Interviewer: Which surface of the target, a bacterial mRNA interferase, does this nanobody cover?

The target sequence is: MRGEIWGANLDPTKGREQSGTRPVLIVSVDPFNQGPAQLAIVIPLTRTDKRVRSHVPIAPPEGGLDERSFVMCEAVRSVSKERLTQRWGAVSGQTLAAVEERLRFLMGL

The starting nanobody is: QLQLVESGGGLVQPGGSLRLSCAASGFTVSNQHMAWVRQPHGKGLEYIATIRAWVGSKWYSDSVKGRFTISRDNAKNTLYLQMNSLKPEDTAMYYCAKTFYDRNNEPVIDYKGQGTQVTVSS

Here is the predicted structure of the unmutated complex.
């Protein structure tokens, strides 16, 4: 679902680290998420504050997170839905709006 | 197929200790928000301990804080609950659960095991 945070394995060649799952925010619309392509468009999160405009901060407990995190909007990508392993939580409408603003900024829209 | 199998329950005297185990299959315990919940006979479910997926932050209800410890062993894909200083009011069916948090930051049980009975007899 759009706005959910999931644990995802974004590096399948390194595969099996049990603590190596990284949070991602689903930003694709639900008709696409439920569509036949078996893809979702996601933005990975990091714990590193790089103080850049394209990052949106999220504070615990939002999204099911337990540490202050940053949505790296410049790192938006498609992934196979099989890489979305575990549902963790969901962000607020305000956070989604902030992410949308960053994506528009990055694309010159 | 997802499976959570609790074990380690039993009859114990007040002040005693037990360690509950929850063997997981079909997913990796360290990649998931996990919880122990309990249900006294004829009553509702109570969350007693949680551990979150990303950095492993722990939470305990006031009724067990200082007495119970949640932990996990990634090599065995197993969640644990160490229960010390047990009281008769700890008597309940104990369940292992994988969870997520809704938009209100409330825990939601995604899947729950069959449970293991703990009885603390006076």
């Amino acid at each position: 679902m759009r706005g959910e945070i999931w644990g995802a394995n974004l590096d399948p060649t390194k595969g099996r680290e049990q603590s190596g799952t990284r949070p991602v925010l689903i930003v694709s619309v639900d008709p696409f998420n439920q569509g036949p392509a078996q893809l979702a468009i996601v933005i990975p999160l990091t714990r590193t504050d790089k103080r850049v405009r394209s990052h949106v901060p999220i504070a615990p407990p939002e999204g099911g997170l337990d540490e202050r995190s940053f949505v790296m909007c410049e790192a938006v990508r498609s992934v196979s839905k099989e890489r979305l392993t575990q549902r963790w939580g969901a962000v607020s409408g305000q956070t989604l709006a902030a992410v949308e603003e960053r994506l528009r900024f990055l694309m010159g829209l | 197929q997802l499976q959570l199998v609790e074990s380690g329950g039993g009859l114990v005297q007040p002040g005693g200790s037990l360690r509950l185990s929850c063997a997981a299959s079909g997913f990796t315990v360290s990649n998931q928000h996990m919880a122990w919940v309990r249900q006294p006979h004829g009553k509702g479910l109570e969350y007693i301990a949680t551990i979150r997926a990303w950095v492993g932050s722990k939470w305990y209800s006031d009724s067990v804080k200082g007495r119970f410890t949640i932990s996990r062993d990634n090599a065995k894909n197993t969640l644990y609950l160490q229960m010390n200083s047990l009281k008769p009011e700890d008597t309940a069916m104990y369940y292992c659960a994988k969870t997520f948090y809704d938009r209100n930051n409330e825990p939601v049980i995604d899947y729950k095991g069959q449970g293991t009975q703990v009885t603390v007899s006076s």

Designer: It covers the target's strand around Trp88 and the loop from Pro61 to Glu67. Binder Trp54 lies against target Pro23, Arg47, Leu65 and Trp88, while the backbone of binder residues 55 to 57 hydrogen-bonds to target Asp66. Numbering is sequential, not an antibody scheme, and all mutations are in the binder. Structures and binding effects alike are computed, not measured.

Interviewer: Judge Ser30 to His with Ser57 to Tyr: does binding drop?

Designer: Yes, predicted binding drops sharply, and no reliable pose emerges. Ser30 had no steady contact, but Ser57 hydrogen-bonded to target Asp66, where a bulky ring may not fit.

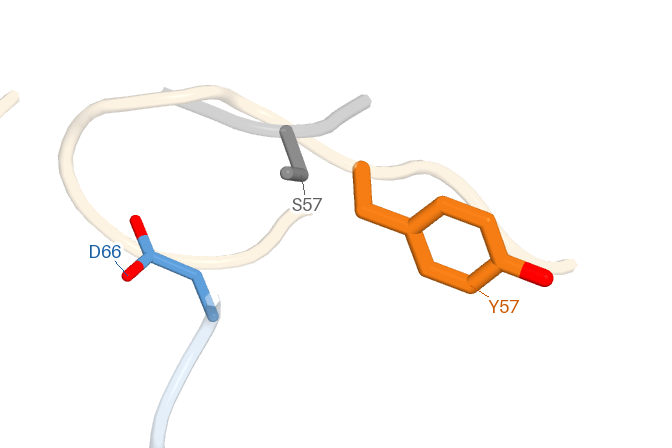
Ser57 to Tyr beside target Asp66, with the old side chain gray, the new orange and the target blue. Dashes in these pictures mark polar contacts in a single prediction; the description keeps to bonds found in a majority of the models.

Interviewer: Would you expect Ser30 to Thr with Val55 to Asp to destabilise the complex?

Designer: Yes, likely severely, and the pose becomes uncertain. Val55 rested against target Arg47, Asp66 and Glu67, and those two acids may repel another carboxylate.

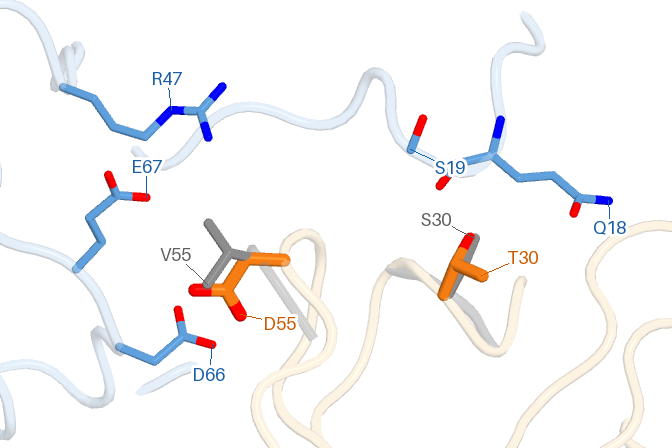
Val55 to Asp and Ser30 to Thr, overlaid on the earlier pose, with target Gln18, Ser19, Arg47, Asp66 and Glu67.

Interviewer: Compare Ser30 to Asp plus Asn105 to Asp with the start: which binds more tightly?

Designer: The start, by a wide predicted margin. Asn105 touched target Pro61, so added negative charge may suit that acidic loop poorly, though the candidate cannot be placed reliably.

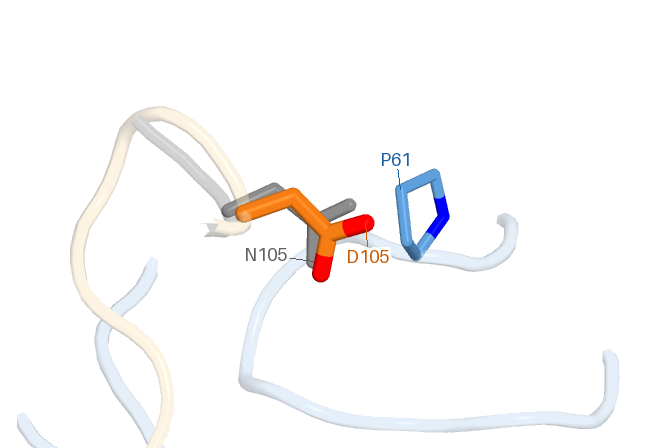
Asn105 to Asp beside target Pro61.

Interviewer: Classify binding after Gln32 to Asn with Tyr101 to Gln: increased, decreased or unchanged?

Designer: Greatly decreased in the prediction, with no clear pose. Gln32 touched target Gln86, while Tyr101 lay against target Gly64 and paired backbones with target Trp88. Either mutation could be responsible.

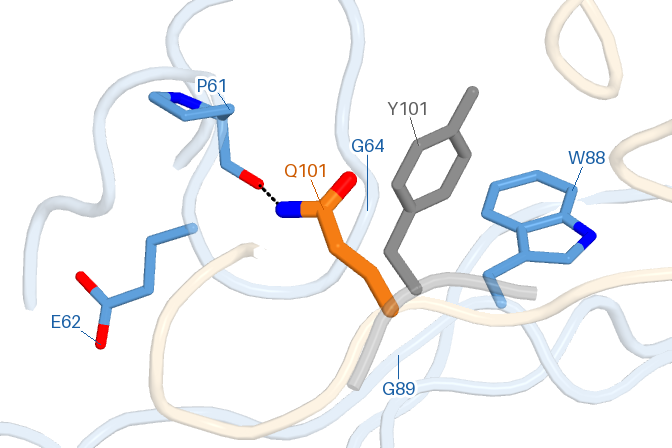
Tyr101 to Gln near target Pro61, Gly64 and Trp88.

Interviewer: Is Thr99 to Ala with Arg103 to Glu likely to make the binder stickier?

Designer: No, likely less sticky, and its placement is unsettled. Thr99 only grazed target Arg87, but Arg103 hydrogen-bonded to the backbone of target Arg2 and Val91, and glutamate cannot donate such bonds.

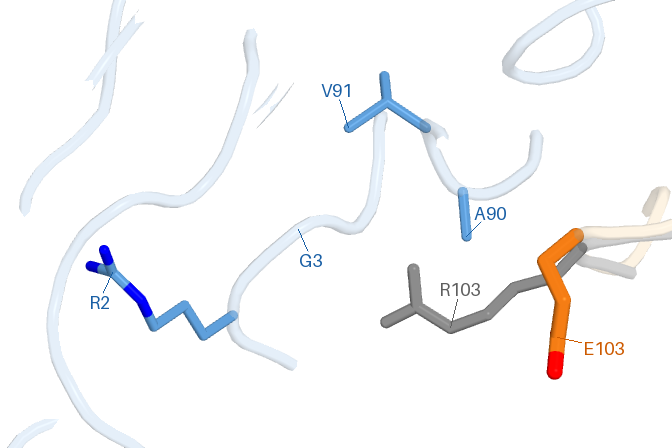
Arg103 to Glu near target Arg2, Ala90 and Val91.

Interviewer: Does binding drop with Asn31 to His and His33 to Asp?

Designer: Yes, it is predicted to drop, and the pose changes. Asn31 bonded to target Thr21 and Trp88, and His33 to the backbone of target Gly64 and Trp88. Now His31 meets target Gln38, and Asp33 has no steady partner.

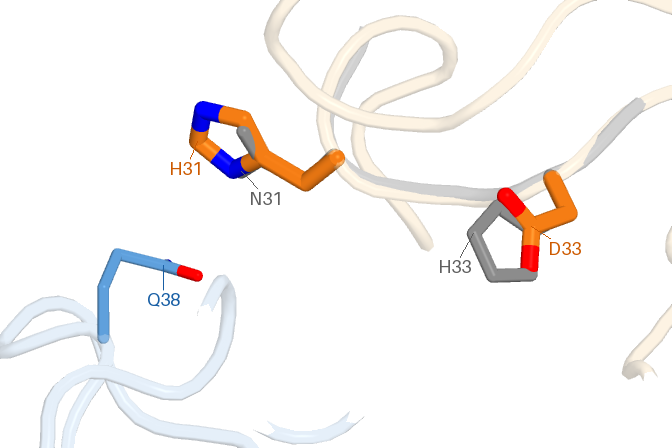
Asn31 to His and His33 to Asp with target Gln38, the old binder overlaid on the new pose.

Interviewer: Would Phe100 to Tyr with Asn105 to Gly destabilise the complex?

Designer: Yes, likely so, leaving no dependable pose. Phe100 lay against target Arg87 and Trp88, and Asn105 against target Pro61. Glycine may loosen the binder's loop, but its effect isn't isolated.

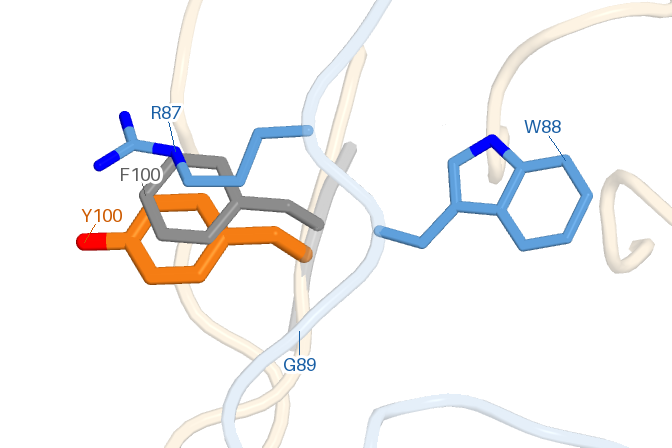
Phe100 to Tyr beside target Arg87, Trp88 and Gly89.

Interviewer: Which binds more tightly, His33 to Thr with Arg103 to Leu, or the start?

Designer: The start is predicted to, by far. Both original side chains hydrogen-bonded to the target's backbone. Threonine may fall short and leucine has no polar group, though there is no trustworthy pose to check.

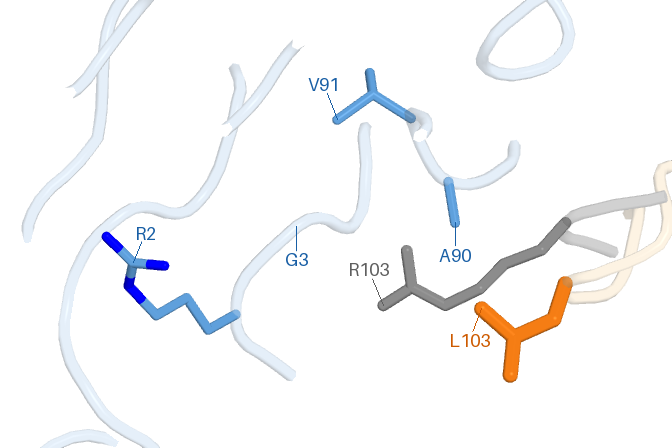
Arg103 to Leu, overlaid on the earlier pose, near target Arg2, Ala90 and Val91.

Interviewer: Is the binder stickier with Val55 to Gly and Ser57 to Gly?

Designer: No, likely far less sticky, with its position unresolved. Both side chains touching target Asp66 vanish, and three consecutive glycines probably leave the binder's loop too flexible.

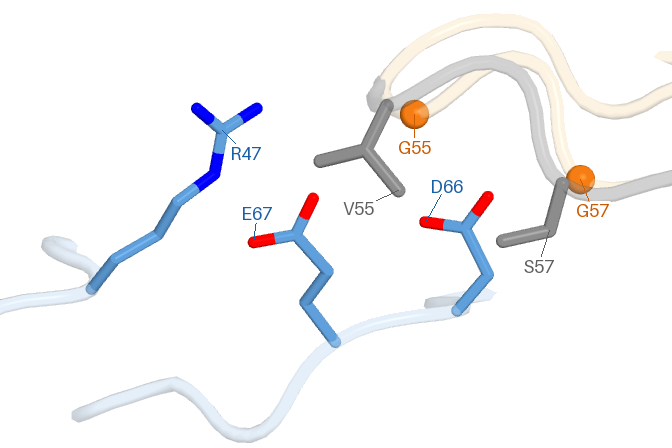
Val55 to Gly and Ser57 to Gly near target Arg47, Asp66 and Glu67.

Interviewer: How would you classify Val55 to Arg with Phe100 to Tyr?

Designer: Predicted binding is increased, making this the best design so far. Arg55 keeps valine's contacts and adds a salt bridge to target Glu67, despite the nearby positive charge of target Arg47. Tyr100 packs as phenylalanine did. Binder Asp110 gains a salt bridge to target Arg87, while binder Lys98 loses its bond to target Gln86. Neither mutation can take sole credit.

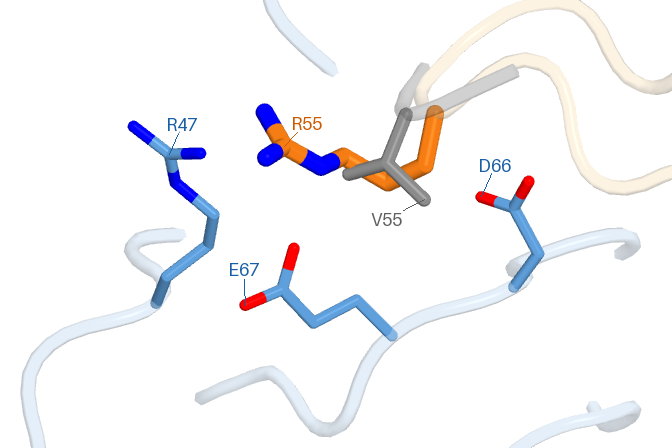
Val55 to Arg beside target Arg47, Asp66 and Glu67.

Interviewer: Does adding Gln32 to Asn and Tyr101 to Val make that design stickier?

Designer: No, likely less sticky. Val101 keeps the backbone pairing with target Trp88 and extends it to Ala90. However, the shorter Asn32 loses a bond to the backbone of target Arg87, and binder Asn31 loses one to target Thr21.

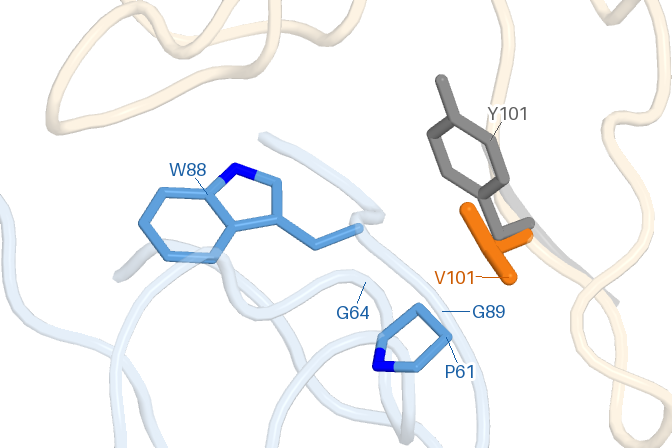
Tyr101 to Val near target Gly64 and Trp88.

Interviewer: Judge Arg55 to Tyr with Asn105 to Leu: does binding drop?

Designer: Yes, steeply in the prediction, with no convincing pose. Tyrosine cannot keep the salt bridge to target Glu67, and leucine changes the contact with target Pro61. Either might fit poorly.

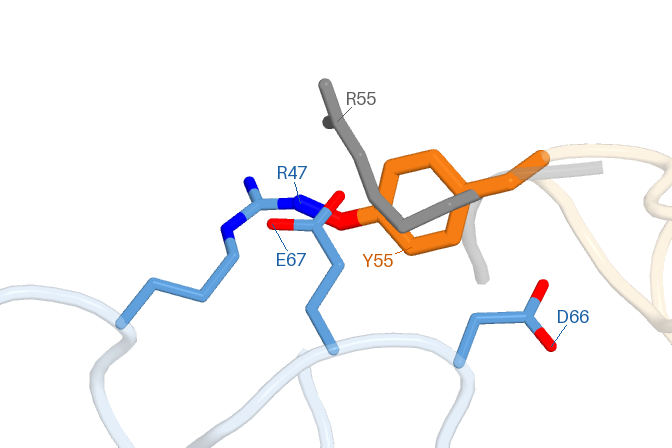
Arg55 to Tyr beside target Arg47, Asp66 and Glu67.

Interviewer: Would you expect His33 to Asn with Arg52 to Asn to destabilise the complex?

Designer: No, it is likely stabilised greatly, and both mutations carry forward. Both asparagines keep the bonds to the backbone of target Gly64, and Asn33 still bonds to target Trp88 without packing against it. Binder Trp54 gains contact with target Glu67, and binder Tyr101 with target Pro61, while Arg55 and Tyr100 in the binder lose some packing. Smaller donors may let the surfaces settle together.

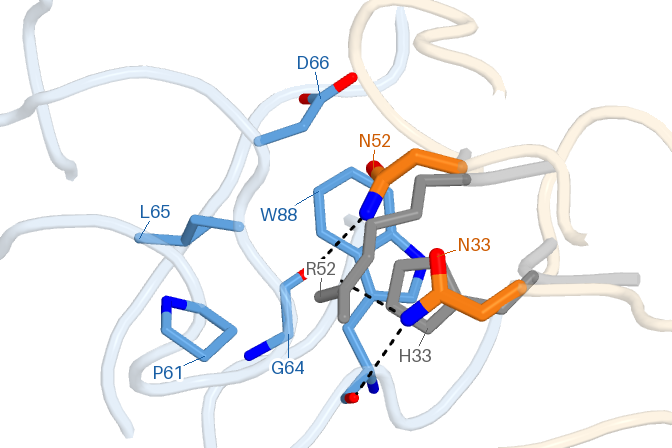
Arg52 to Asn and His33 to Asn near target Gly64, Asp66 and Trp88.

Interviewer: Compare Tyr100 to His plus Asp102 to Leu with the best design so far: which binds more tightly?

Designer: The best design so far, by a large computed margin. His100 touches target Arg87 and Trp88 rather than Arg87 and Gly89, and Leu102 loses a faint contact with target Ala90. The packing just gained by binder Trp54 and Tyr101 also disappears, which may contribute.

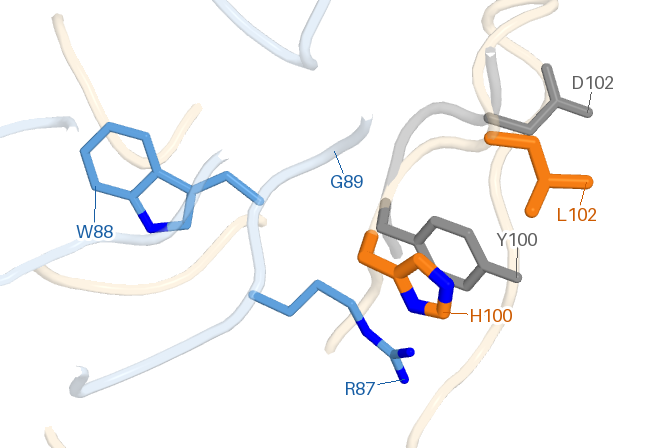
Tyr100 to His and Asp102 to Leu near target Arg87, Trp88 and Gly89.

Interviewer: Classify the effect of Arg55 to Glu with Arg103 to Val.

Designer: Modelled binding is strongly decreased, and the pose is doubtful. Arg103 only skimmed the target by now, whereas Arg55 paired with target Glu67, so charge repulsion is a plausible cause.

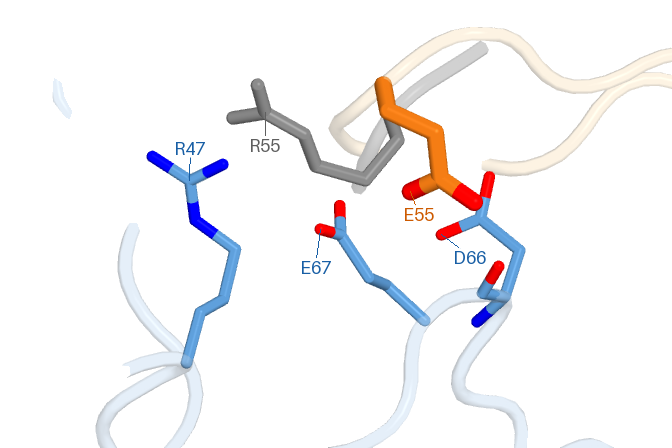
Arg55 to Glu, overlaid on the earlier pose, near target Arg47, Asp66 and Glu67.

Interviewer: Is Arg55 to Leu with Tyr101 to Val likely to make the binder stickier?

Designer: Yes, likely stickier, and this becomes the best design so far. Leu55 gives up the salt bridge but nestles against target Arg47, Asp66 and Glu67, perhaps relieving repulsion from that arginine. Val101 keeps tyrosine's contacts, and binder Asn31 now touches target Thr85. The two mutations' contributions can't be separated.

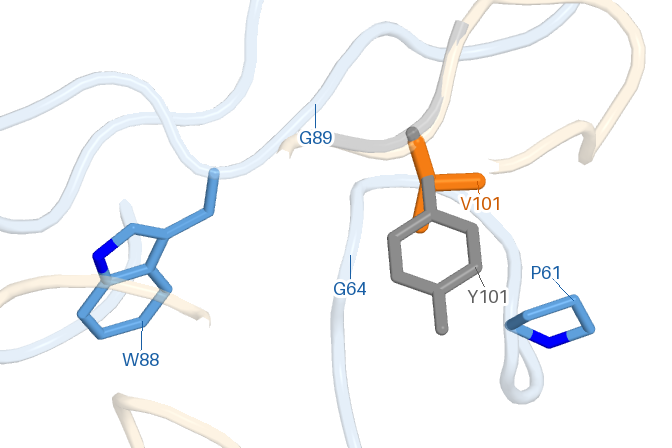
Tyr101 to Val near target Pro61, Gly64 and Trp88.

Interviewer: Does binding drop with Ser57 to His and Arg103 to Trp?

Designer: Yes, predicted binding drops. Serine's hydroxyl bonded to the side chain of target Asp66, whereas histidine's ring bonds to its backbone, possibly a poorer match. Trp103, like arginine, only brushes the target.

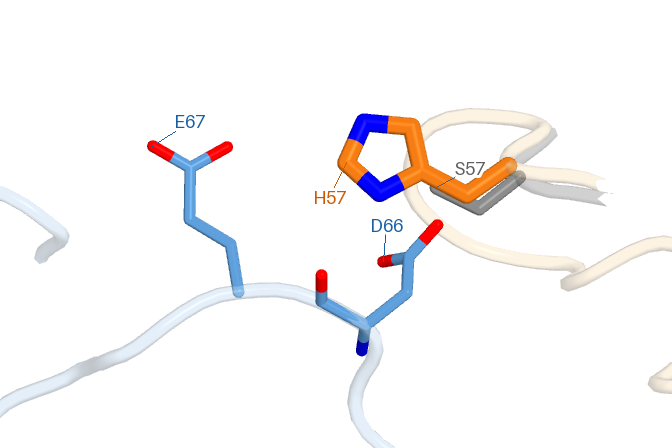
Ser57 to His beside target Asp66 and Glu67.

Interviewer: Would Leu55 to Arg with Ser57 to Met destabilise the complex?

Designer: Yes, likely by a lot, with no credible pose. Arg55 was tolerated earlier, so suspicion falls on methionine, which lacks the hydroxyl that bonded to target Asp66.

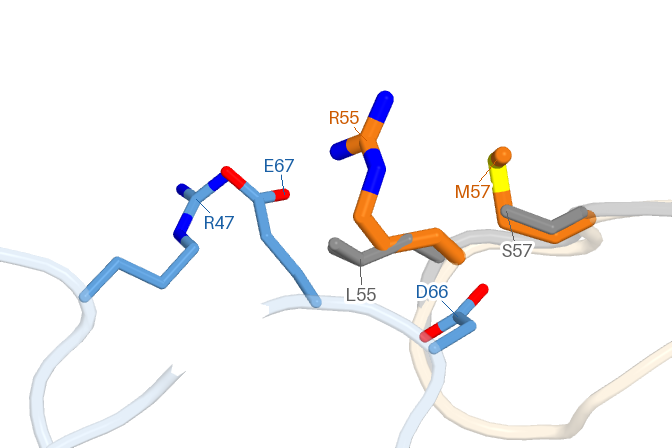
Leu55 to Arg and Ser57 to Met, overlaid on the earlier pose, near target Arg47, Asp66 and Glu67.

Interviewer: Which binds more tightly, Phe27 to His with Leu55 to His, or the best design so far?

Designer: The best design so far is expected to. His55 gains a hydrogen bond to target Glu67 but loses leucine's packing against target Arg47, and binder Asn31 leaves target Thr85. Binder residue 27 hardly reaches target Gln86 either way.

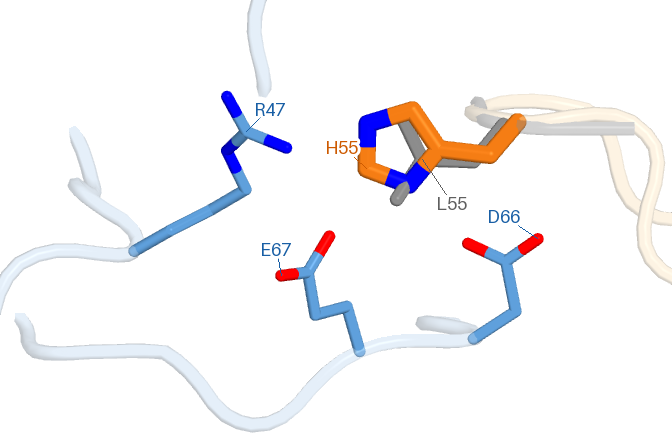
Leu55 to His beside target Arg47, Asp66 and Glu67.

Interviewer: Which candidate is best overall?

Designer: The one carrying His33 to Asn, Arg52 to Asn, Val55 to Leu, Phe100 to Tyr and Tyr101 to Val. It is predicted to bind far better than the start, with a confidently modelled interface.

Its sequence is: QLQLVESGGGLVQPGGSLRLSCAASGFTVSNQNMAWVRQPHGKGLEYIATINAWLGSKWYSDSVKGRFTISRDNAKNTLYLQMNSLKPEDTAMYYCAKTYVDRNNEPVIDYKGQGTQVTVSS

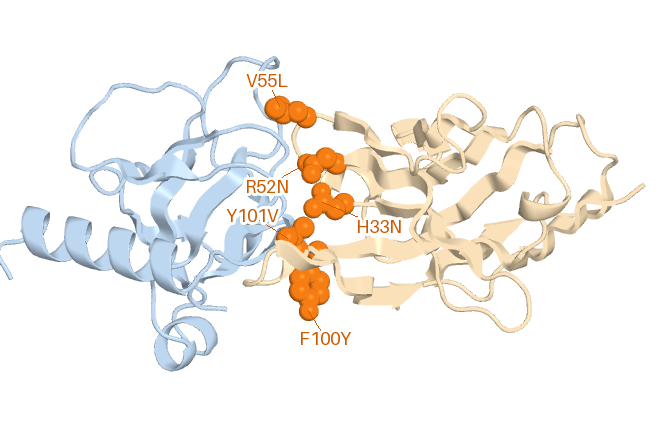
The final complex, with the target pale blue, the binder pale orange and the changed side chains as orange spheres.

Interviewer: What does this target want from a binder?

Designer: The predictions favor compact hydrogen-bond donors at binder positions 33 and 52, facing the backbone of target Gly64, and serine at 57 for target Asp66. Binder Trp54, never varied, packs broadly, with leucine favored beside it at 55. Along the target's strand, binder Tyr100 and Asp110 meet target Arg87, while binder position 101 pairs backbones with target Trp88 and Ala90, a job valine can do.

They disfavor acids at binder position 55, glycines at 55 and 57 together, and bulk at 57. Every candidate replacing binder Arg103 or Asn105 also fares worse. Because mutations come in pairs, these single-position preferences remain inferences.